Q: The target is the transcriptional regulatory protein YycF from Cecembia lonarensis, or possibly one domain of it.

Target sequence: MEGWGSPTLFERLITIEYLMKKVLLIEDDELILKMVEFKLSKEGYQVYIARDGDSGVRAIHELRPDLVITDLMMPFKSGLEVTYLVKKEYPDLPIIVLSALGEEESSVQKAFQLGASDFVAKPFNPNELLLRIKRLI

Starting minibinder: EEEEEEDEDDKKKKKKKLIKFIKKLIKYLDASNDEEDEEDFLKIVVKELRENFGKGLDEVIKKLEKFLSKKEKKILKKLVKFFKKLEN

The two are predicted to dock like this:
Amino acid sequence: MEGWGSPTLFERLITIEYLMKKVLLIEDDELILKMVEFKLSKEGYQVYIARDGDSGVRAIHELRPDLVITDLMMPFKSGLEVTYLVKKEYPDLPIIVLSALGEEESSVQKAFQLGASDFVAKPFNPNELLLRIKRLI
Amino acid sequence: EEEEEEDEDDKKKKKKKLIKFIKKLIKYLDASNDEEDEEDFLKIVVKELRENFGKGLDEVIKKLEKFLSKKEKKILKKLVKFFKKLEN
Repeated sequence: MEGWGSPTLFERLITIEYLMKKVLLIEDDELILKMVEFKLSKEGYQVYIARDGDSGVRAIHELRPDLVITDLMMPFKSGLEVTYLVKKEYPDLPIIVLSALGEEESSVQKAFQLGASDFVAKPFNPNELLLRIKRLI
Repeated sequence: EEEEEEDEDDKKKKKKKLIKFIKKLIKYLDASNDEEDEEDFLKIVVKELRENFGKGLDEVIKKLEKFLSKKEKKILKKLVKFFKKLEN
């Protein structure tokens, strides 16, 4: 069995990508998407994007990411509902919740009660977000 | 099948989106405290803005300047410097 015999450069690059930690970002704000994707990709994470809660939950099932970052306030399926559904099915999957500054303290408390691993207020320092990710995965 | 000419409503809508994006970028740059990667990130963002909005960038920058605080104007000057670097 010579599974690693003479893989092409392309095949080697695909294999390396499968070893990278996978981060799913559930967010529809273009600046936040660009900023987080830039920072995390530079640090060696494989970043996947979903732009609403429903597509985010589907992506979690399909990708089985190592960490989820979700916006708190989203139409239809909120970050609280995403947290609830994910922790019900994947209790060990860490979730970071992003929140705008004016959002309620009770929503933060609910996120932690539902199992959120951390909470980050917008606008945030990308290096601070990265440090929180490194602590979890 | 030429690229459709943009009408005045589409150009106005694009300018509003650009103004909102740049305002938000200024807020995040203020929060980041000039981190090491900030320059590389800004080069990417400025290049994309110029490719997508081209000639309209200068007009948007002038409009924004009138509504910014002293600190935000300083950040905007940094952005303008990156715009000019890409011209060379």

Where do they meet?

A: The structures and changes in binding described here are all predicted, not measured. The target offers a hydrophobic patch of Leu31, Ile32, Met35 and Phe38, with Pro123, Phe124 and Pro126 alongside. Around it lie acidic Asp29 and Glu30, basic Lys34, Lys39 and Lys42, and polar Asn125 and Asn127. The binder covers this with its first two helices and the loop between them. Each round mutates the best design so far, called the reference.

Q: The first round puts isoleucine in place of binder Ser32, which grazes target Asn125 and Pro126, and lysine in place of Asn52, which has no steady contact. Is binding better or worse?

A: Better, by prediction, and this becomes the reference. Ile32 rests against target Asn125 and Pro126, while Lys52 finds no steady partner. Binder Glu36 gains a salt bridge to target Lys42 as Asp37 loses one. The larger nonpolar loop residue probably helps, though neither mutation is tested alone.

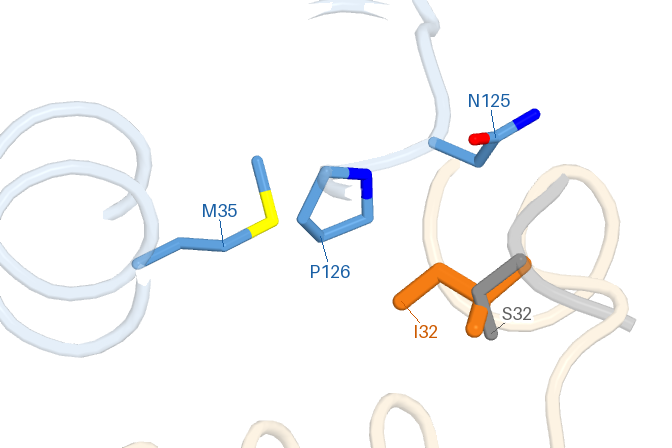
Isoleucine in place of Ser32 near target Met35, Asn125 and Pro126, with the old side chain gray, the new one orange and target residues blue. The close-ups each come from a single predicted structure, whose polar contacts are dashed; a bond that most other predictions lack is treated as absent in the text.

Q: Binder Leu25 touches target Leu31, and Phe41 touches Leu31 and Met35. Does binding survive methionine in place of Leu25 and proline in place of Phe41?

A: No, it is predicted to weaken sharply, and no reliable bound arrangement emerges. Proline is the likelier cause, since it removes an aromatic ring and disrupts helical hydrogen bonding.

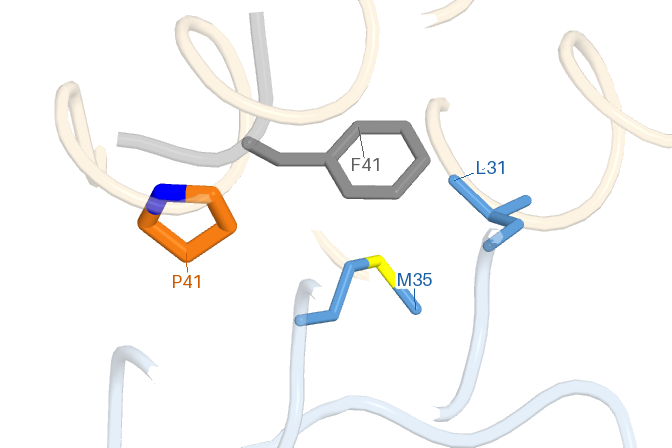
Proline in place of Phe41, with target Leu31 and Met35.

Q: Binder Tyr28 lies against target Ile32, Met35, Pro123 and Phe124, and Ile44 against Lys34 and Phe38. Is isoleucine in place of Tyr28, with tyrosine in place of Ile44, a gain-of-binding variant?

A: No, the predicted loss is large, and the binder's placement becomes uncertain. Isoleucine may not span the ring's pocket, or tyrosine may crowd position 44.

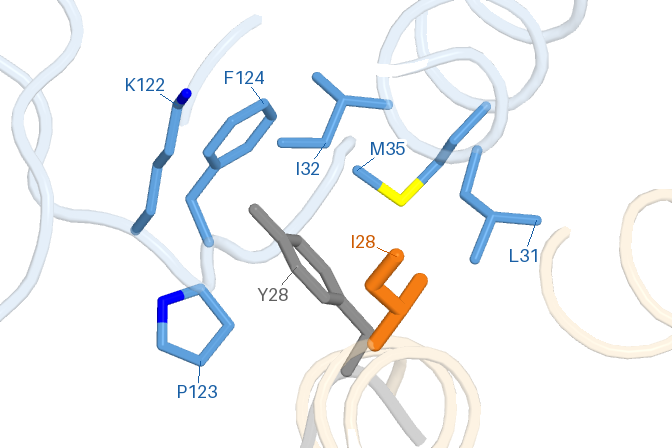
Isoleucine in place of Tyr28, with target Ile32, Met35, Pro123 and Phe124.

Q: Binder Lys24 forms a salt bridge with target Asp29 and touches Leu31, as does Phe41, which also meets Met35. Tell me whether histidine in place of Lys24 and methionine in place of Phe41 leave binding better or worse.

A: Neither; predicted binding is about equal, so the reference stays. His24 hydrogen-bonds to target Asp29, and Met41 reaches Met35, Phe38, Lys39 and Pro126. These contacts may offset losses, including binder Glu36's salt bridge.

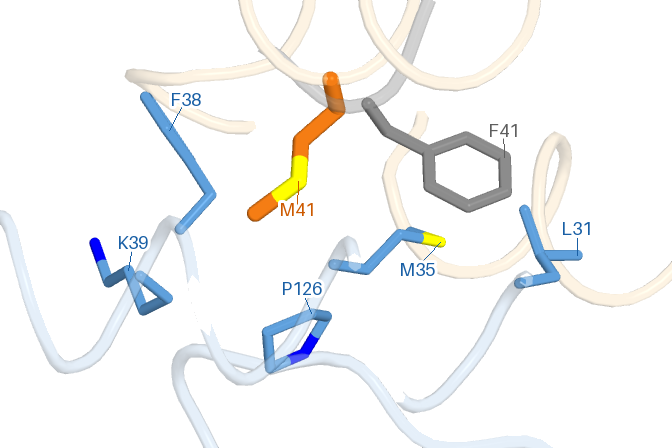
Methionine in place of Phe41, with target Leu31, Met35, Phe38, Lys39 and Pro126.

Q: Does binding survive asparagine in place of binder Tyr28, the ring in the pocket, with leucine in place of Phe67, which has no steady target contact?

A: No, it weakens in the prediction. Asn28 only skims the pocket, and Leu67 stays off the target. A small polar group probably fills that space poorly, although Leu67 could also affect the fold.

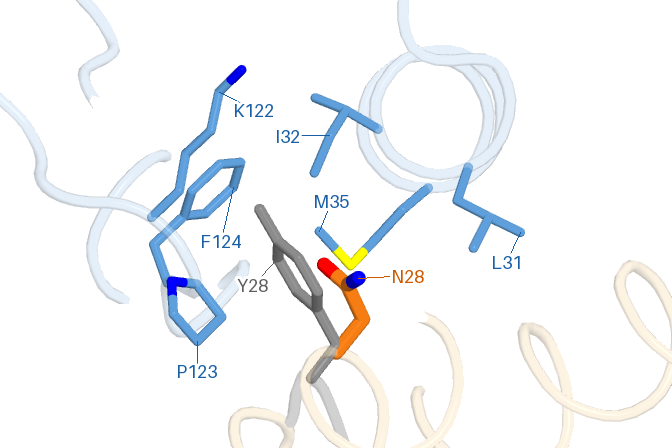
Asparagine in place of Tyr28, with target Leu31, Ile32, Met35 and Pro123.

Q: Binder Phe21 currently has no steady contact, and Glu36 pairs with target Lys42. Do glutamine in place of Phe21 and aspartate in place of Glu36 gain binding?

A: No, they are expected to lose it. Neither new residue holds on to the target. Aspartate keeps the charge but may be too short to reach the lysine.

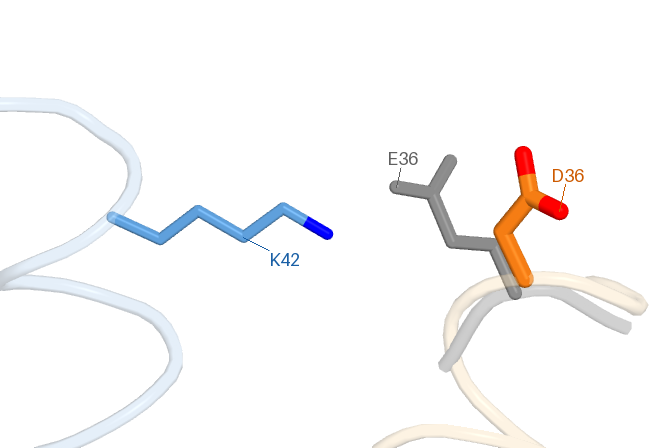
Aspartate in place of Glu36, with target Lys42.

Q: Binder Asp37 forms a salt bridge with target Lys39. Is tyrosine in place of Asp37 better or worse?

A: Worse, as modelled. Tyr37 finds no steady partner. Binder Glu38 takes over target Lys39, but Glu36 loses Lys42 and Phe41 loses Leu31, suggesting that the aspartate helps position its helix.

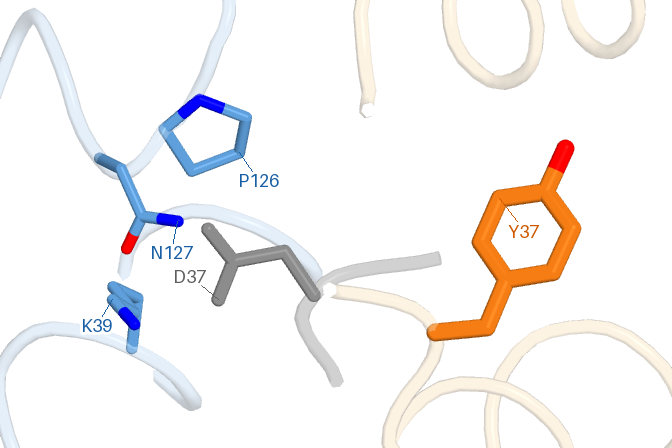
Tyrosine in place of Asp37, with target Lys39, Pro126 and Asn127.

Q: Binder Glu39 has no steady target contact. Does binding survive valine in place of Glu39?

A: Yes, predicted binding is intact, and the reference stays. Valine also stays clear of the target, which probably explains the indifference.

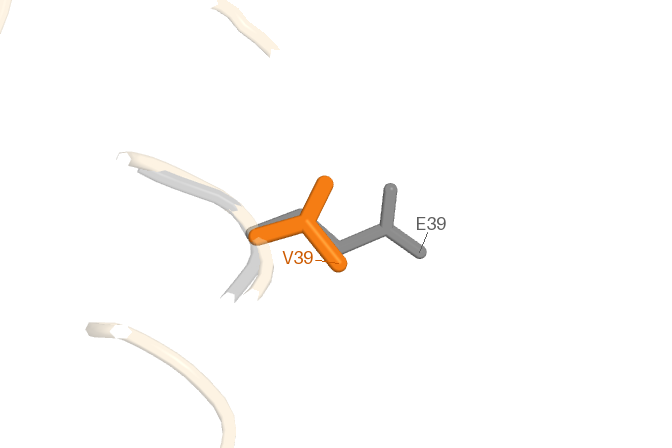
Valine in place of Glu39, with no target residue close enough to draw.

Q: Binder Ala31 touches target Pro123, while Phe21 still lacks a steady partner. Should asparagine in place of Phe21, with glycine in place of Ala31, be considered a gain?

A: No, predicted binding falls steeply, with no dependable docking. Glycine removes a methyl group and loosens helices, while losing the phenylalanine may weaken the binder's own packing. Either could be responsible.

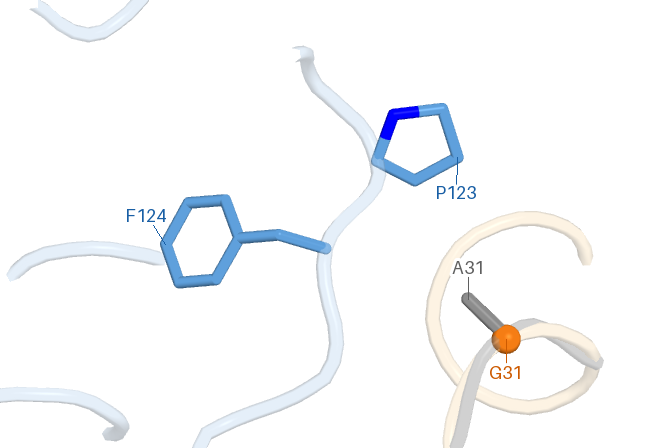
Glycine in place of Ala31, the variant laid onto the earlier design's pose, with target Pro123 and Phe124.

Q: Tell me how phenylalanine in place of binder Glu36, the partner of target Lys42, compares with the reference.

A: It is predicted to bind worse. The ring reaches target Pro126, but the salt bridge goes, as does binder Ile44's contact with target Lys34. Together with the aspartate variant, this suggests that both charge and reach matter here.

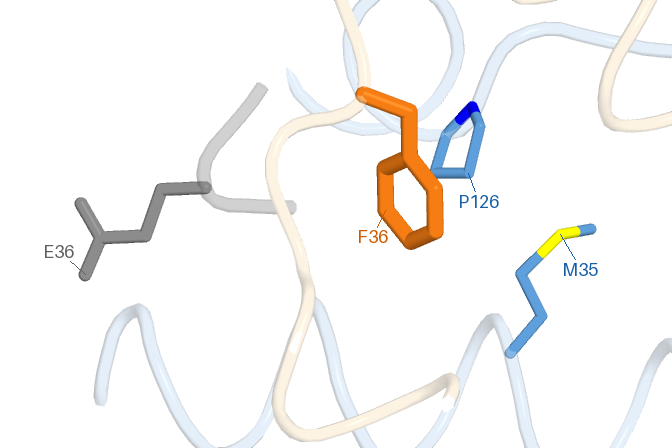
Phenylalanine in place of Glu36, the old binder laid onto the new pose, with target Met35 and Pro126.

Q: Binder Glu48 now only brushes target Lys34. Does binding survive isoleucine in place of Glu48?

A: Yes, and the prediction improves, giving a new reference. Ile48 nestles against target Glu30, Leu31 and Lys34. Even charged residues have carbon stems, so isoleucine plausibly extends the nonpolar interface while removing an acid near target Glu30. The gain comes despite binder Glu51 now lying close to that same acid.

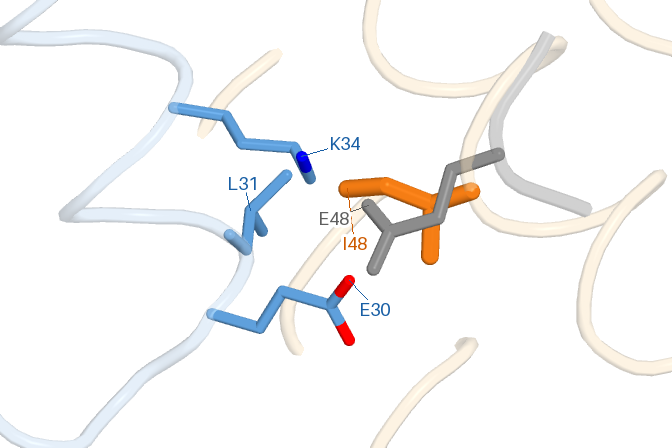
Isoleucine in place of Glu48, with target Glu30, Leu31 and Lys34.

Q: Binder Lys24 pairs with target Asp29 and leans on Leu31. Is arginine in place of Lys24 a gain-of-binding variant?

A: No, it loses binding in the model. Arg24 keeps the salt bridge but leaves target Leu31. Histidine also gave up that contact in a neutral double mutation, so the contacts don't fully explain this.

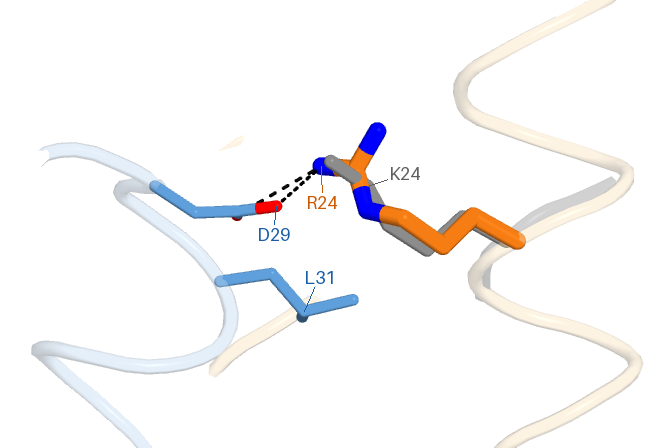
Arginine in place of Lys24, with target Asp29 and Leu31.

Q: Binder Ile32 sits on target Pro126, and Glu36 pairs with Lys42. Are leucine in place of Ile32 and aspartate in place of Glu36 better or worse?

A: Far worse, by prediction. Leu32 still touches target Pro126, while Asp36 again loses the salt bridge. Leucine's different branching may add to the cost, but the contacts don't account for its size.

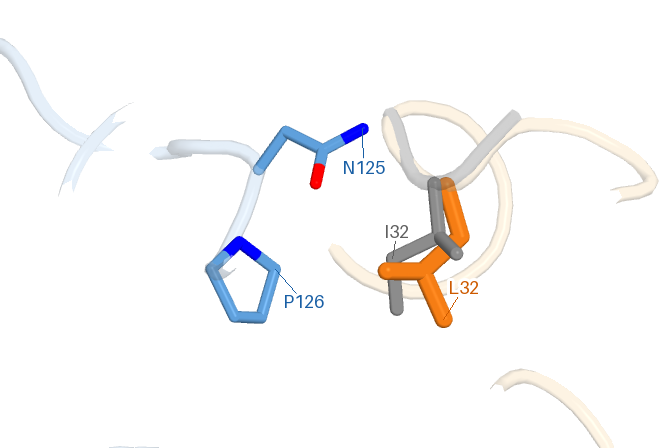
Leucine in place of Ile32, with target Asn125 and Pro126.

Q: Binder Leu25 touches target Leu31, and Asn33 grazes Asn125. Does binding survive alanine in place of Leu25 and aspartate in place of Asn33?

A: Yes, it is predicted to improve, and both mutations enter the reference. Asp33 hydrogen-bonds to target Asn125. Ala25 hardly reaches target Leu31, but binder Phe21 now settles against it. The hydrogen bond, the extra room or both could explain the gain.

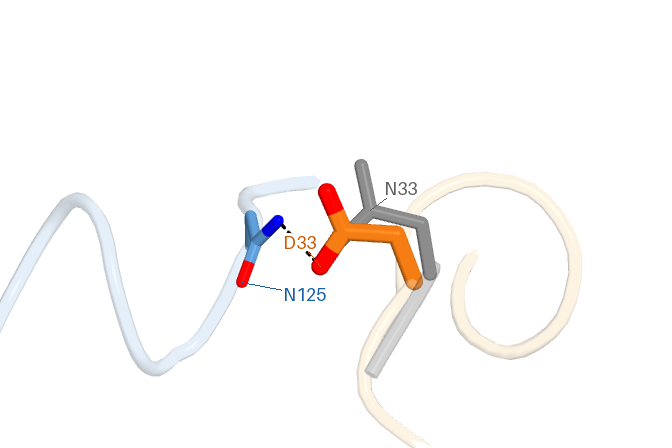
Aspartate in place of Asn33, with target Asn125.

Q: Binder Asp40 touches target Phe38 and forms a salt bridge with Lys42. Does leucine in place of Asp40 count as a gain?

A: No, it is predicted to be neutral and is not kept. Leu40 retains the contact with target Phe38. The lost bridge may be dispensable because binder Glu36 also serves that lysine.

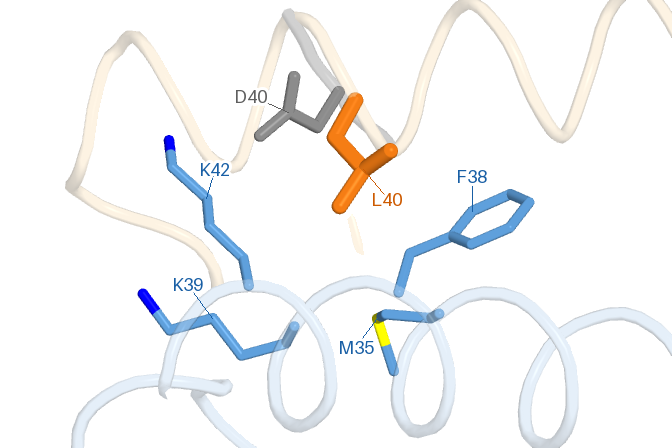
Leucine in place of Asp40, with target Met35, Phe38, Lys39 and Lys42.

Q: Binder Lys27 rests on target Pro123. Is glutamate in place of Lys27 better or worse?

A: Neither; computed binding looks about equal, so lysine stays. Glu27 touches the same proline, suggesting that the carbon stem matters more than the charge.

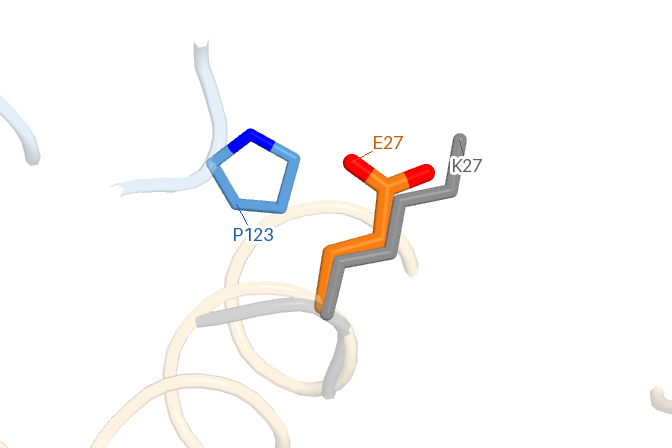
Glutamate in place of Lys27, with target Pro123.

Q: Binder Phe21 touches target Leu31, and Ile32 touches Pro126. Does binding survive histidine in place of Phe21 and valine in place of Ile32?

A: No, it is expected to weaken. Val32 keeps its contact, but His21 has none, and binder Phe41 shifts from target Leu31 to Pro126. Poorer cover of that leucine may contribute, as may the smaller valine.

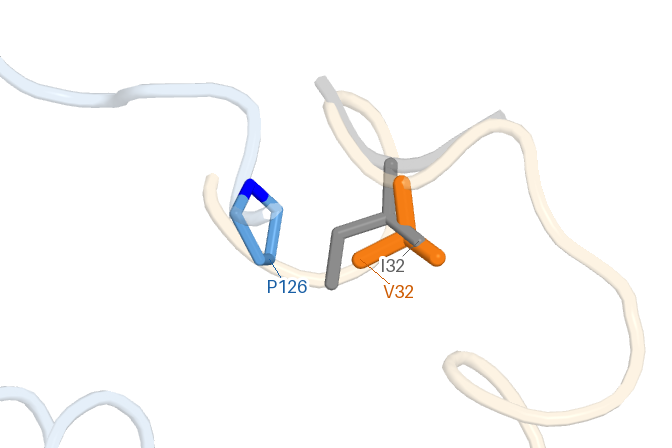
Valine in place of Ile32, with target Pro126.

Q: Binder Gly54, in a loop, has no steady target contact. Is arginine in place of Gly54 a gain-of-binding variant?

A: Yes, it gains predicted binding and becomes the reference. Arg54 has no steady target contact either, so the contacts offer no explanation.

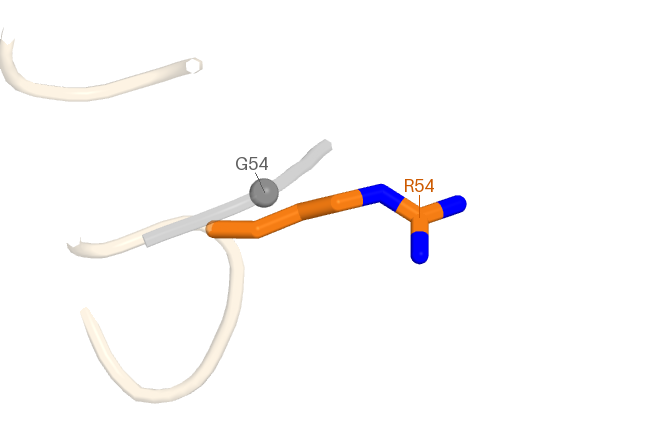
Arginine in place of Gly54, with no target residue close enough to draw.

Q: Which design is best overall?

A: That one, carrying Ala25, Ile32, Asp33, Ile48, Lys52 and Arg54. It is predicted to bind far better than the start, with a confidently modelled interface in which binder Lys52 pairs with target Glu30.

Final sequence: EEEEEEDEDDKKKKKKKLIKFIKKAIKYLDAIDDEEDEEDFLKIVVKILREKFRKGLDEVIKKLEKFLSKKEKKILKKLVKFFKKLEN

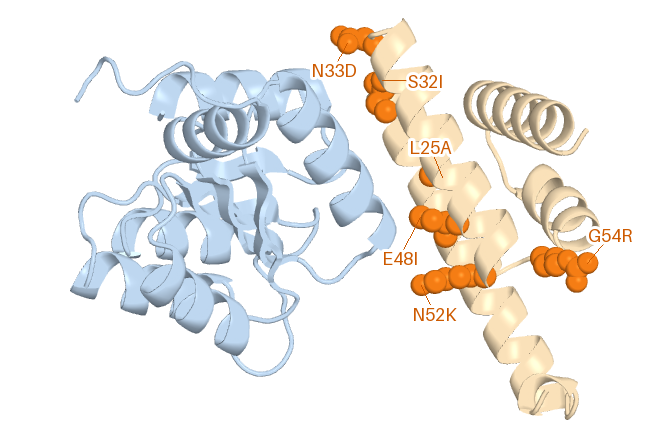
The whole final complex, with the target pale blue, the binder pale orange and side chains that differ from the start as orange spheres.

Q: What does this target want from a binder?

A: The predictions favor a nonpolar center. Binder Tyr28 spans the pocket by target Met35 and Phe124, Phe21, Phe41 and Ile48 cover Leu31, and Ile44 lies against Lys34. Binder Ala31 and Ile32 meet the target's two prolines. Methionine appears tolerable at binder position 41, and alanine suffices at 25.

At the rim, they favor binder Lys24 facing target Asp29, Asp33 facing Asn125, Glu36 facing Lys42 and Asp37 facing Lys39. Binder positions 27, 39 and 40 look more forgiving.

They argue against arginine at binder position 24 and aromatic rings in place of the acids at 36 and 37. On the weaker evidence of paired mutations, they also discourage shortening Glu36, replacing Tyr28 or Ile32, making position 21 polar, and putting proline or glycine into the contact helices.